# Designing an antibody Fv against heat induced stress protein YflT

Target, YflT: MSEKLKAVVASTFIDKDTKEKHEVGSTYETESPDRISYLQEKGYLEESKHPPEDKGEEGNEENEFPKHSGGGYYELSNGEKVKGKEEAQKAQSDLDAGE

Starting Fv (heavy chain H: and light chain L:, each numbered sequentially): VH: QVQLVQSGAEVKKPGSSVKVSCKASGYTFDYYSISWVRQAPGQGLEYLGIINPADGRTNYNEKFKGRVTITADKSTSTAYMELSSLRSEDTAVYYCARGPELYVDTDSGMDVWGQGTMVTVSS VL: DVVMTQSPLSLPVTLGQPASISCRSSQSLVNSYGKNDLYWFQQRPGQSPRRLIYEASNRDSGVPDRFSGSGSGTDFTLKISRVEAEDVGVYYCMQSRKSPYTFGQGTKLEIK

Predicted structure:
């Protein structure tokens, strides 16, 4: 069971990671407290009355690797974590080619 | 190539209004905010406000509250800035600038600027 | 409002020598990702501003590598390792951490 943080969208944005458009008045969900805080700071989400919870969990994506696992780390198909999106993409490509 | 092309120079009398246009090309207009910045002759840069074209929401510098209105027309990819109750100290070059992008996890603010529009307010 | 203070305001430099411009903010510019919402712009005589540096230290595409940005929190620096004639102009820092966005006063770089 994944726990998701929720906030109301105050201004329309596109989530760069998921490519999903989030329109004013909709509910945005993420497992990243830093993401919520960042979007609130930038005015895209309504301000929280409570501090964001500090929880890191896997995203919603099922079979895509590398996948974002929080803190700037990405999980590879073999379960290893690599810091940096480009580094993780290279490492995943090497795994795909080397098996 | 990304471009912001602004309307031409204007000469205005005190108490009137001016509306400057900023036509965007070379990118998806709805994916970036448009900011407005001015520069009085020989002076520094001063932020006026910003619009999100995807929803029309704005945020203004309180210094200009009640006098500045920023709008966007998605069908023509054009942003507008209107400044009312003009004074001689509003004489400046007015710039539009693209950003931040609505892909909101990296910096993108003011990465492309229009050529500027001179607005002269003389009594 | 976040106050941005640049130093120096006038910077005469000998061609080929380094230049350094300081920018200080009245509040921390660190966002929730741990990045600094600080930008550097160049305005050549008679031209629109051009963004050089975003997030305090990242060069924009097409900006020569003789330009570098550094700093964090409230103290930031733009450096030009070897000044060229085309670098003449006014340099501005800007913060986007808080509304309204605010600029430093500008630093006029001239070749002496």

All structures and effects described here are a structural model's predictions, plausible but not verified by measurement.

## Round 1: L:Tyr33→Glu

Is the binder improved by L:Tyr33→Glu in CDR-L1?

Result: It appears not; predicted binding worsens. The tyrosine lies against target Asp34, Arg35 and Tyr38 and hydrogen-bonds to Arg35. The variant cannot be placed reliably, but glutamate probably sacrifices ring packing and brings a negative charge near Asp34. The starting design remains the reference, meaning the best so far.

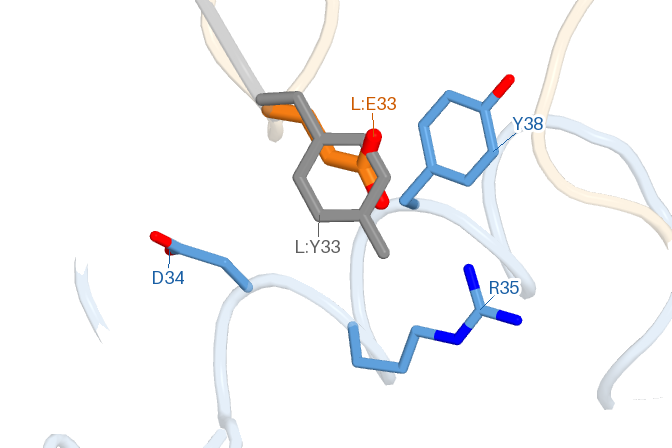
L:Tyr33→Glu on the reference pose, with the old side chain gray, the new one orange, and target Asp34, Arg35 and Tyr38 blue. Dashes in these pictures mark polar contacts in a single prediction; only those that persist from model to model count as bonds in the text.

## Round 2: H:Thr106→Pro

How does predicted affinity respond to H:Thr106→Pro in CDR-H3?

Result: Predicted affinity falls, so threonine stays. In the reference it hydrogen-bonds to target Lys16. Proline has no hydroxyl and restricts the backbone, and either could matter, although the variant's pose is uncertain.

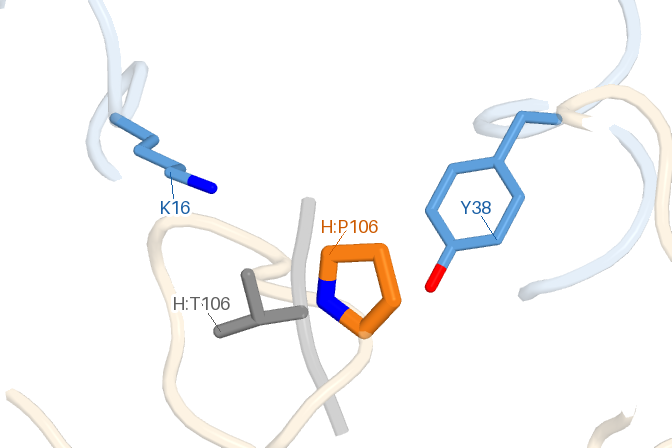
H:Thr106→Pro with target Lys16 and Tyr38.

## Round 3: H:Leu102→Tyr

With H:Leu102→Tyr in CDR-H3, would the complex be more or less stable?

Result: Less stable, the model predicts. Leucine rests against target Tyr44, while its backbone hydrogen-bonds to that of target Ile14. No dependable pose emerges for the variant; a bulkier ring may disturb this backbone pairing. Leucine is kept.

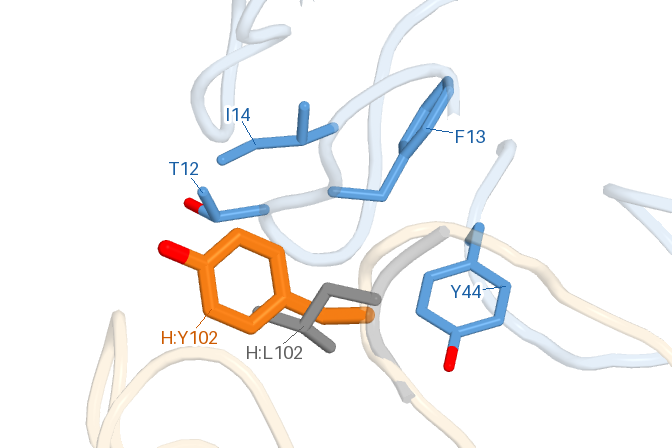
H:Leu102→Tyr with target Thr12, Phe13, Ile14 and Tyr44.

## Round 4: H:Asn52→Gln

On a budget that covers only improved binders, does H:Asn52→Gln in CDR-H2 qualify?

Result: It doesn't; predicted binding goes down. Asparagine hydrogen-bonds to target Ser11 and the backbone of Thr12. Glutamine carries the same amide one carbon farther out, perhaps too far for these partners, but its contacts are unresolved. The reference stands.

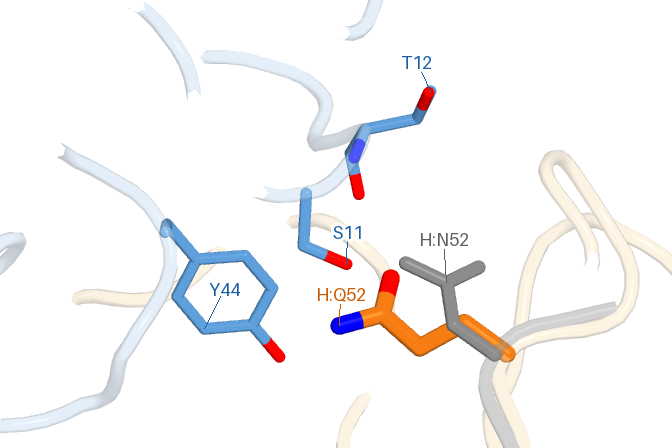
H:Asn52→Gln on the reference pose, with target Ser11, Thr12 and Tyr44.

## Round 5: H:Arg57→Asp

Does H:Arg57→Asp in CDR-H2 improve the binder?

Result: It appears not; modelled binding weakens, and arginine stays. Arginine touches target Ser11 and Val24 and hydrogen-bonds to the backbone of Ala10. The variant's placement is unclear. Aspartate may be too short for this surface, or its charge may sit poorly near H:Asp55.

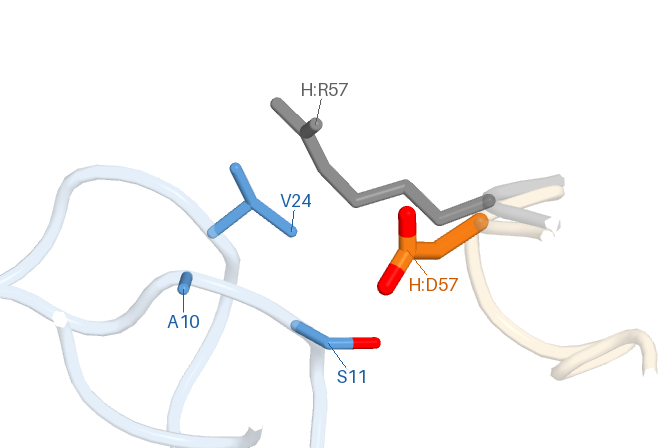
H:Arg57→Asp on the reference pose, with target Ala10, Ser11 and Val24.

## Round 6: H:Ser108→Gly

What happens to predicted affinity with H:Ser108→Gly in CDR-H3?

Result: Predicted affinity falls, and the change is dropped. Serine has no consistent target partner and the variant has no reliable pose, so contacts do not explain the loss. Glycine might make the loop too flexible.

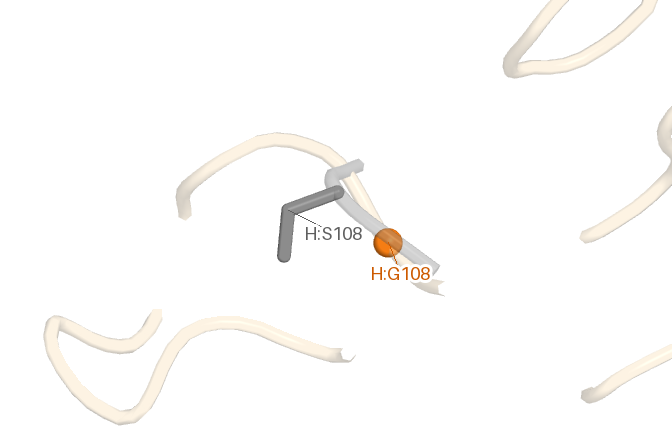
H:Ser108→Gly on the reference pose, with no target residue close enough to draw.

## Round 7: L:Ser32→Asn

Would L:Ser32→Asn in CDR-L1 make the complex more or less stable?

Result: Less stable, by prediction. Serine fits against target Ser37 and Tyr38 and hydrogen-bonds to Glu41 through both backbone and side chain. Asparagine may be too large for that arrangement, though the model cannot settle on a pose. Serine is retained.

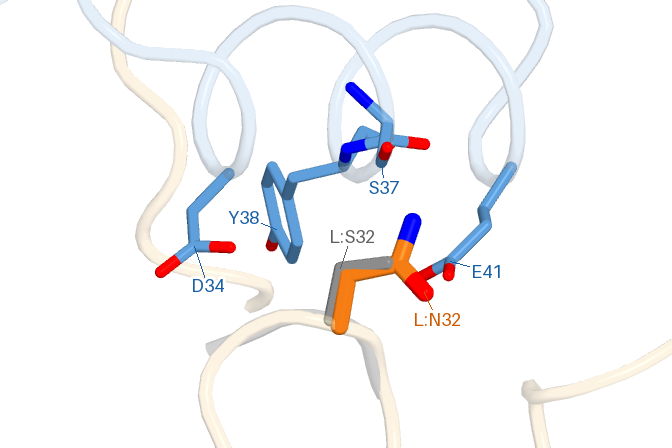
L:Ser32→Asn on the reference pose, with target Asp34, Ser37, Tyr38 and Glu41.

## Round 8: L:Asn31→His

If only gains in binding count, does L:Asn31→His in CDR-L1 qualify?

Result: It doesn't; computed binding goes down, leaving the reference as it is. Asparagine sits against target Tyr38. Histidine's contacts are uncertain, but its ring may match that spot less well than the compact amide.

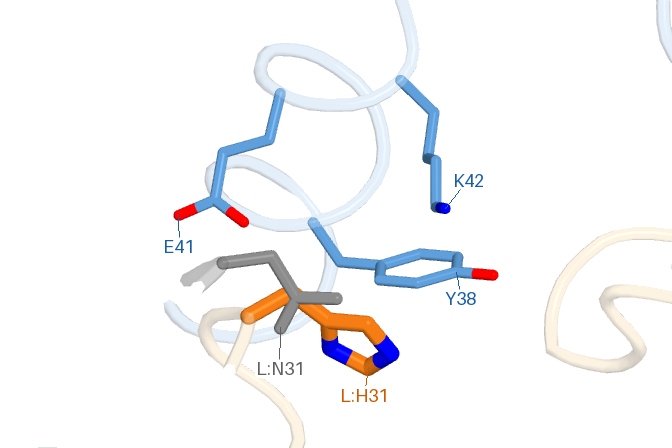
L:Asn31→His with target Tyr38, Glu41 and Lys42.

## Round 9: H:Tyr103→Ile

Is the binder improved by H:Tyr103→Ile in CDR-H3?

Result: It appears so; predicted binding strengthens, and this variant becomes the reference. Both side chains contact target Ile14 and Lys16, but branched isoleucine may fit their hydrocarbon portions better. H:Asp105 also no longer lies close to target Asp17, so reduced charge repulsion may contribute.

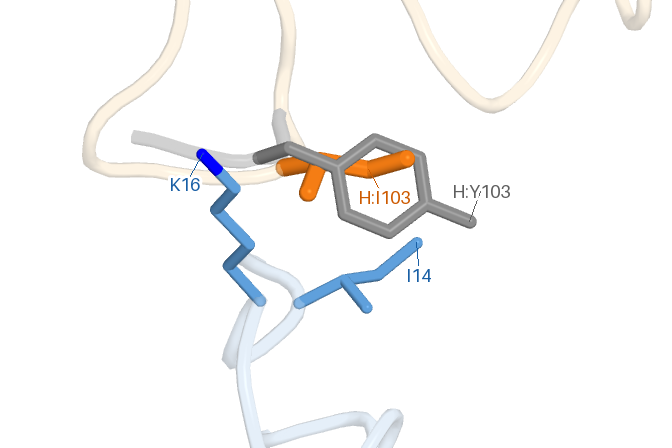
H:Tyr103→Ile on the new pose, with target Ile14 and Lys16.

## Round 10: H:Arg57→Gln

How does H:Arg57→Gln in CDR-H2 affect predicted affinity?

Result: Predicted affinity holds about steady, so the reference keeps arginine. Glutamine still touches target Ser11 but gives up the Val24 contact and the hydrogen bond to the Ala10 backbone. Those interactions and the positive charge therefore seem dispensable, suggesting that aspartate suffers from its negative charge or shorter reach.

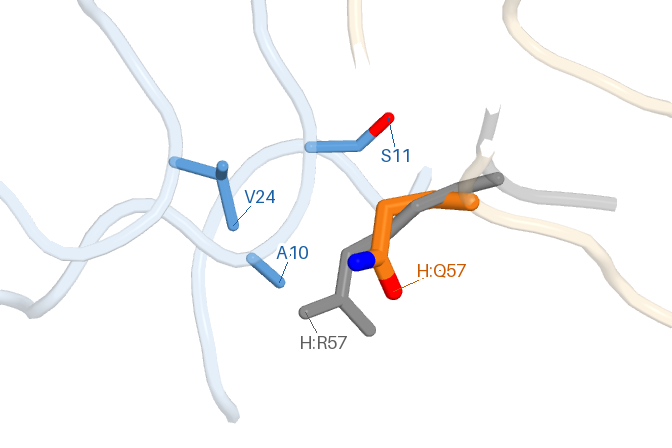
H:Arg57→Gln with target Ala10, Ser11 and Val24.

## Round 11: L:Asn31→Ser

If L:Asn31→Ser goes into CDR-L1, is the complex more or less stable?

Result: Much less stable in the model, so asparagine stays. Its contact with target Tyr38 cannot be followed in the variant, which lacks a trustworthy pose. Since smaller serine and larger histidine both lose ground, asparagine's particular shape may support that contact or the loop itself.

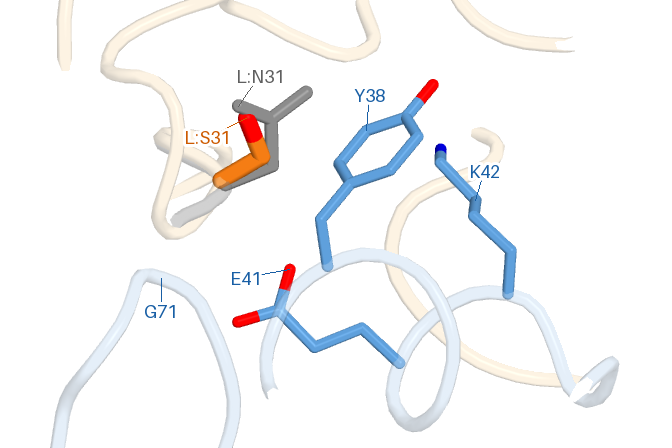
L:Asn31→Ser on the reference pose, with target Tyr38, Glu41, Lys42 and Gly71.

## Round 12: H:Glu101→Ser

With funds only for better binders, does H:Glu101→Ser in CDR-H3 qualify?

Result: It qualifies; predicted binding goes up, and the change joins the reference. Glutamate only grazes target Tyr44, whereas serine hydrogen-bonds to it through its own backbone. A small, neutral residue may let the loop settle more favorably, even though H:Asp55 and H:Arg57 lose contact with target Val24.

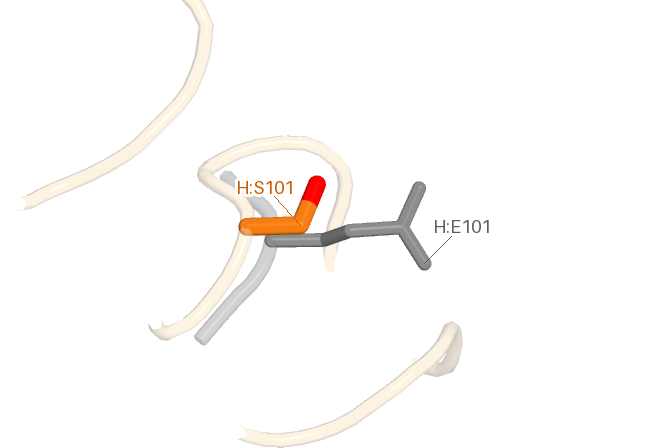
H:Glu101→Ser, with no target residue close enough to draw.

## Round 13: H:Ser33→Leu

Does H:Ser33→Leu in CDR-H1 make a better binder?

Result: It appears not; predicted binding is about the same, and serine stays. Serine makes no lasting target contact, and leucine merely brushes target Tyr44. Meanwhile H:Leu102 trades packing against target Tyr44 for Thr12, possibly an even exchange.

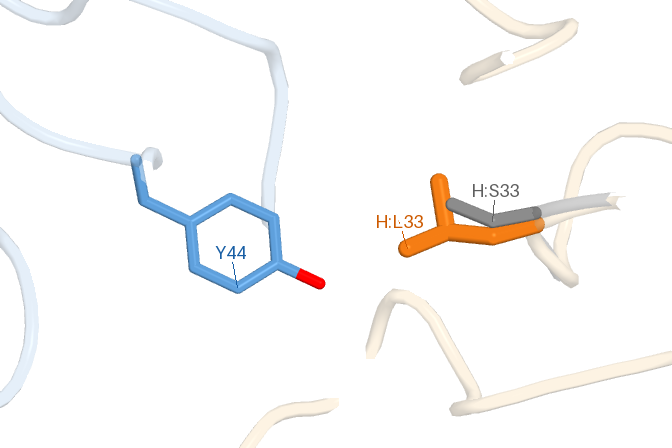
H:Ser33→Leu on the new pose, with target Tyr44.

## Round 14: H:Asn52→Asp

What does H:Asn52→Asp in CDR-H2 do to predicted affinity?

Result: Predicted affinity falls sharply, and the reference stands. Aspartate matches asparagine's size but replaces its hydrogen-bond donor with a charged oxygen. That could disrupt the bonds to target Ser11 and the Thr12 backbone, although the variant cannot be positioned with confidence. Alongside the glutamine result, this suggests that both length and amide chemistry matter.

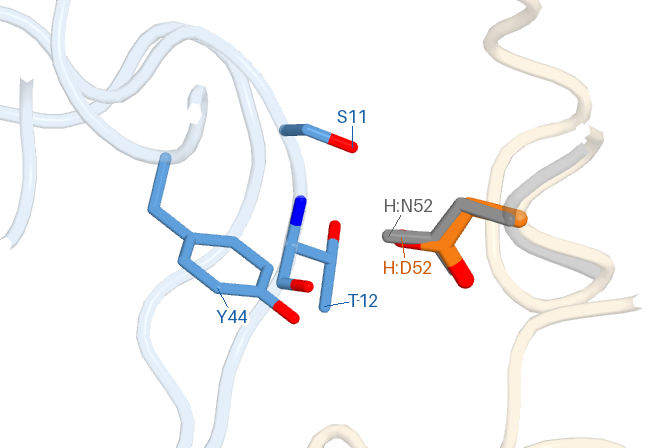
H:Asn52→Asp on the reference pose, with target Ser11, Thr12 and Tyr44.

## Round 15: H:Pro100→Ile

Would the complex be more or less stable with H:Pro100→Ile in CDR-H3?

Result: Less stable, as computed, so proline remains. Both residues only skim target Tyr44. H:Arg57 regains contact with target Val24, but H:Thr106 stops packing against target Lys16. Proline may help by holding the loop in shape.

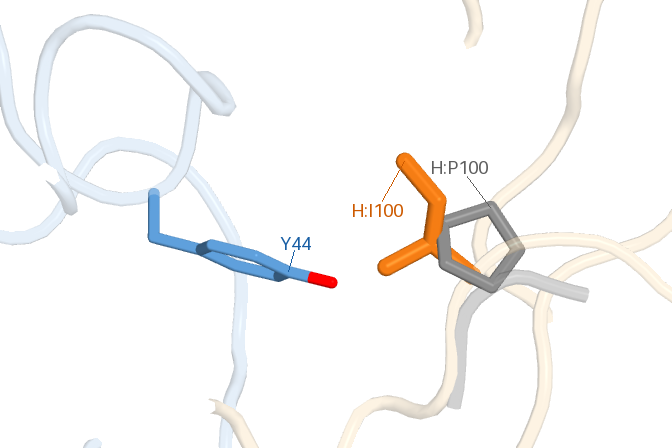
H:Pro100→Ile on the new pose, with target Tyr44.

## Round 16: H:Met110→Phe

Does H:Met110→Phe in CDR-H3 earn a place in a budget reserved for improvements?

Result: It does; predicted binding goes up, giving a new reference. Neither residue touches the target consistently. However, H:Val104 now meets target Tyr38, and H:Asp55 and H:Arg57 recover their packing against target Val24. The benefit looks indirect, perhaps because phenylalanine braces the base of the loop.

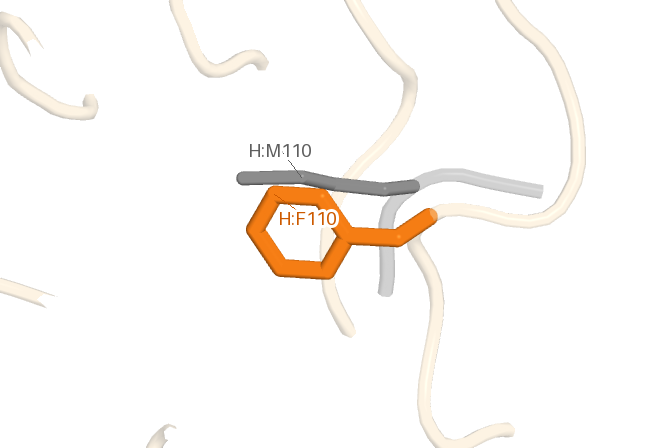
H:Met110→Phe, with no target residue close enough to draw.

## Round 17: L:Tyr33→Val

Is the binder improved by L:Tyr33→Val in CDR-L1?

Result: It appears not; predicted binding worsens, and tyrosine stays. Valine still touches target Tyr38 but loses Asp34 and Arg35, including the hydrogen bond. H:Val104 also loses its contact with target Tyr38. As with glutamate, the likely cost is the missing reach and broad face of tyrosine.

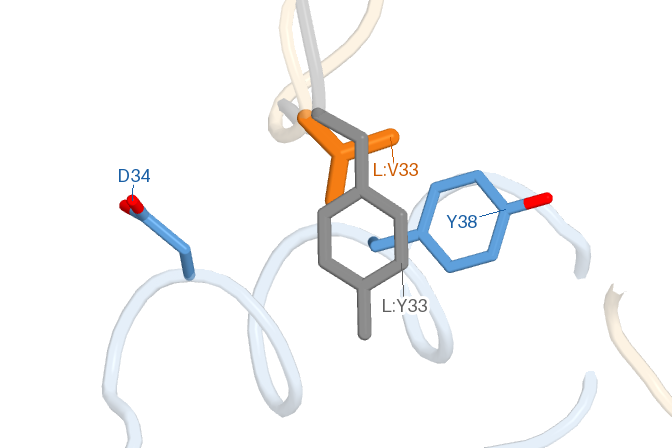
L:Tyr33→Val on the new pose, with target Asp34 and Tyr38.

## The best design and what the predictions favor

The best design carries H:Tyr103→Ile, H:Glu101→Ser and H:Met110→Phe. It is predicted to be far better than the start, and its interface is modelled with confidence.

Final sequence: VH: QVQLVQSGAEVKKPGSSVKVSCKASGYTFDYYSISWVRQAPGQGLEYLGIINPADGRTNYNEKFKGRVTITADKSTSTAYMELSSLRSEDTAVYYCARGPSLIVDTDSGFDVWGQGTMVTVSS VL: DVVMTQSPLSLPVTLGQPASISCRSSQSLVNSYGKNDLYWFQQRPGQSPRRLIYEASNRDSGVPDRFSGSGSGTDFTLKISRVEAEDVGVYYCMQSRKSPYTFGQGTKLEIK

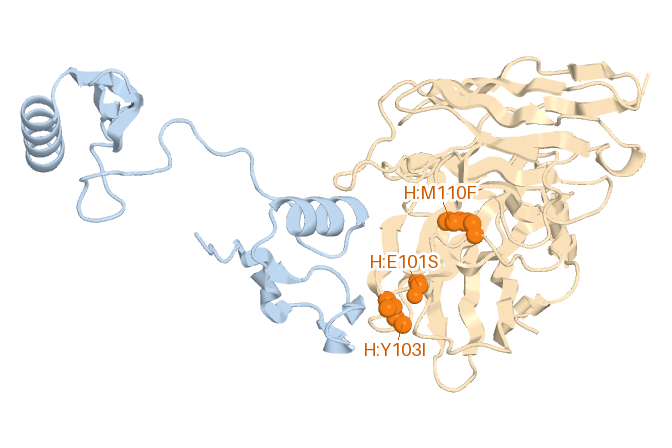
The final complex, with the target pale blue, the binder pale orange and side chains that differ from the start as orange spheres.

In CDR-H3, the predictions favor aliphatic side chains at H:Leu102, H:Ile103 and H:Val104, a stretch that pairs with the backbone of target Ile14 and covers Phe13, Tyr38, Leu39 and Tyr44. Next to it, acidic H:Asp105 forms a salt bridge with target Lys16, which H:Thr106 also touches. Rigid H:Pro100, small, neutral H:Ser101 and aromatic H:Phe110 appear to support the loop.

Around target Ser11 and Thr12, they favor short hydrogen-bonding groups, supplied by H:Asn52 and H:Asp55, while H:Arg57 tolerates neutral glutamine. Along the target helix, they favor an amide at L:Asn31, a small hydroxyl at L:Ser32 and a hydrogen-bonding ring at L:Tyr33. Salt bridges from L:Asp37 to target Lys42 and from L:Arg97 to target Glu41 complete this patch, though no round tests them.

The predictions argue most strongly against aspartate in place of H:Asn52 and serine in place of L:Asn31. They also discourage resizing the CDR-L1 contact residues, substituting an acid for H:Arg57 or L:Tyr33, using tyrosine at H:102 or H:103, and putting proline at H:106 or glycine at H:108.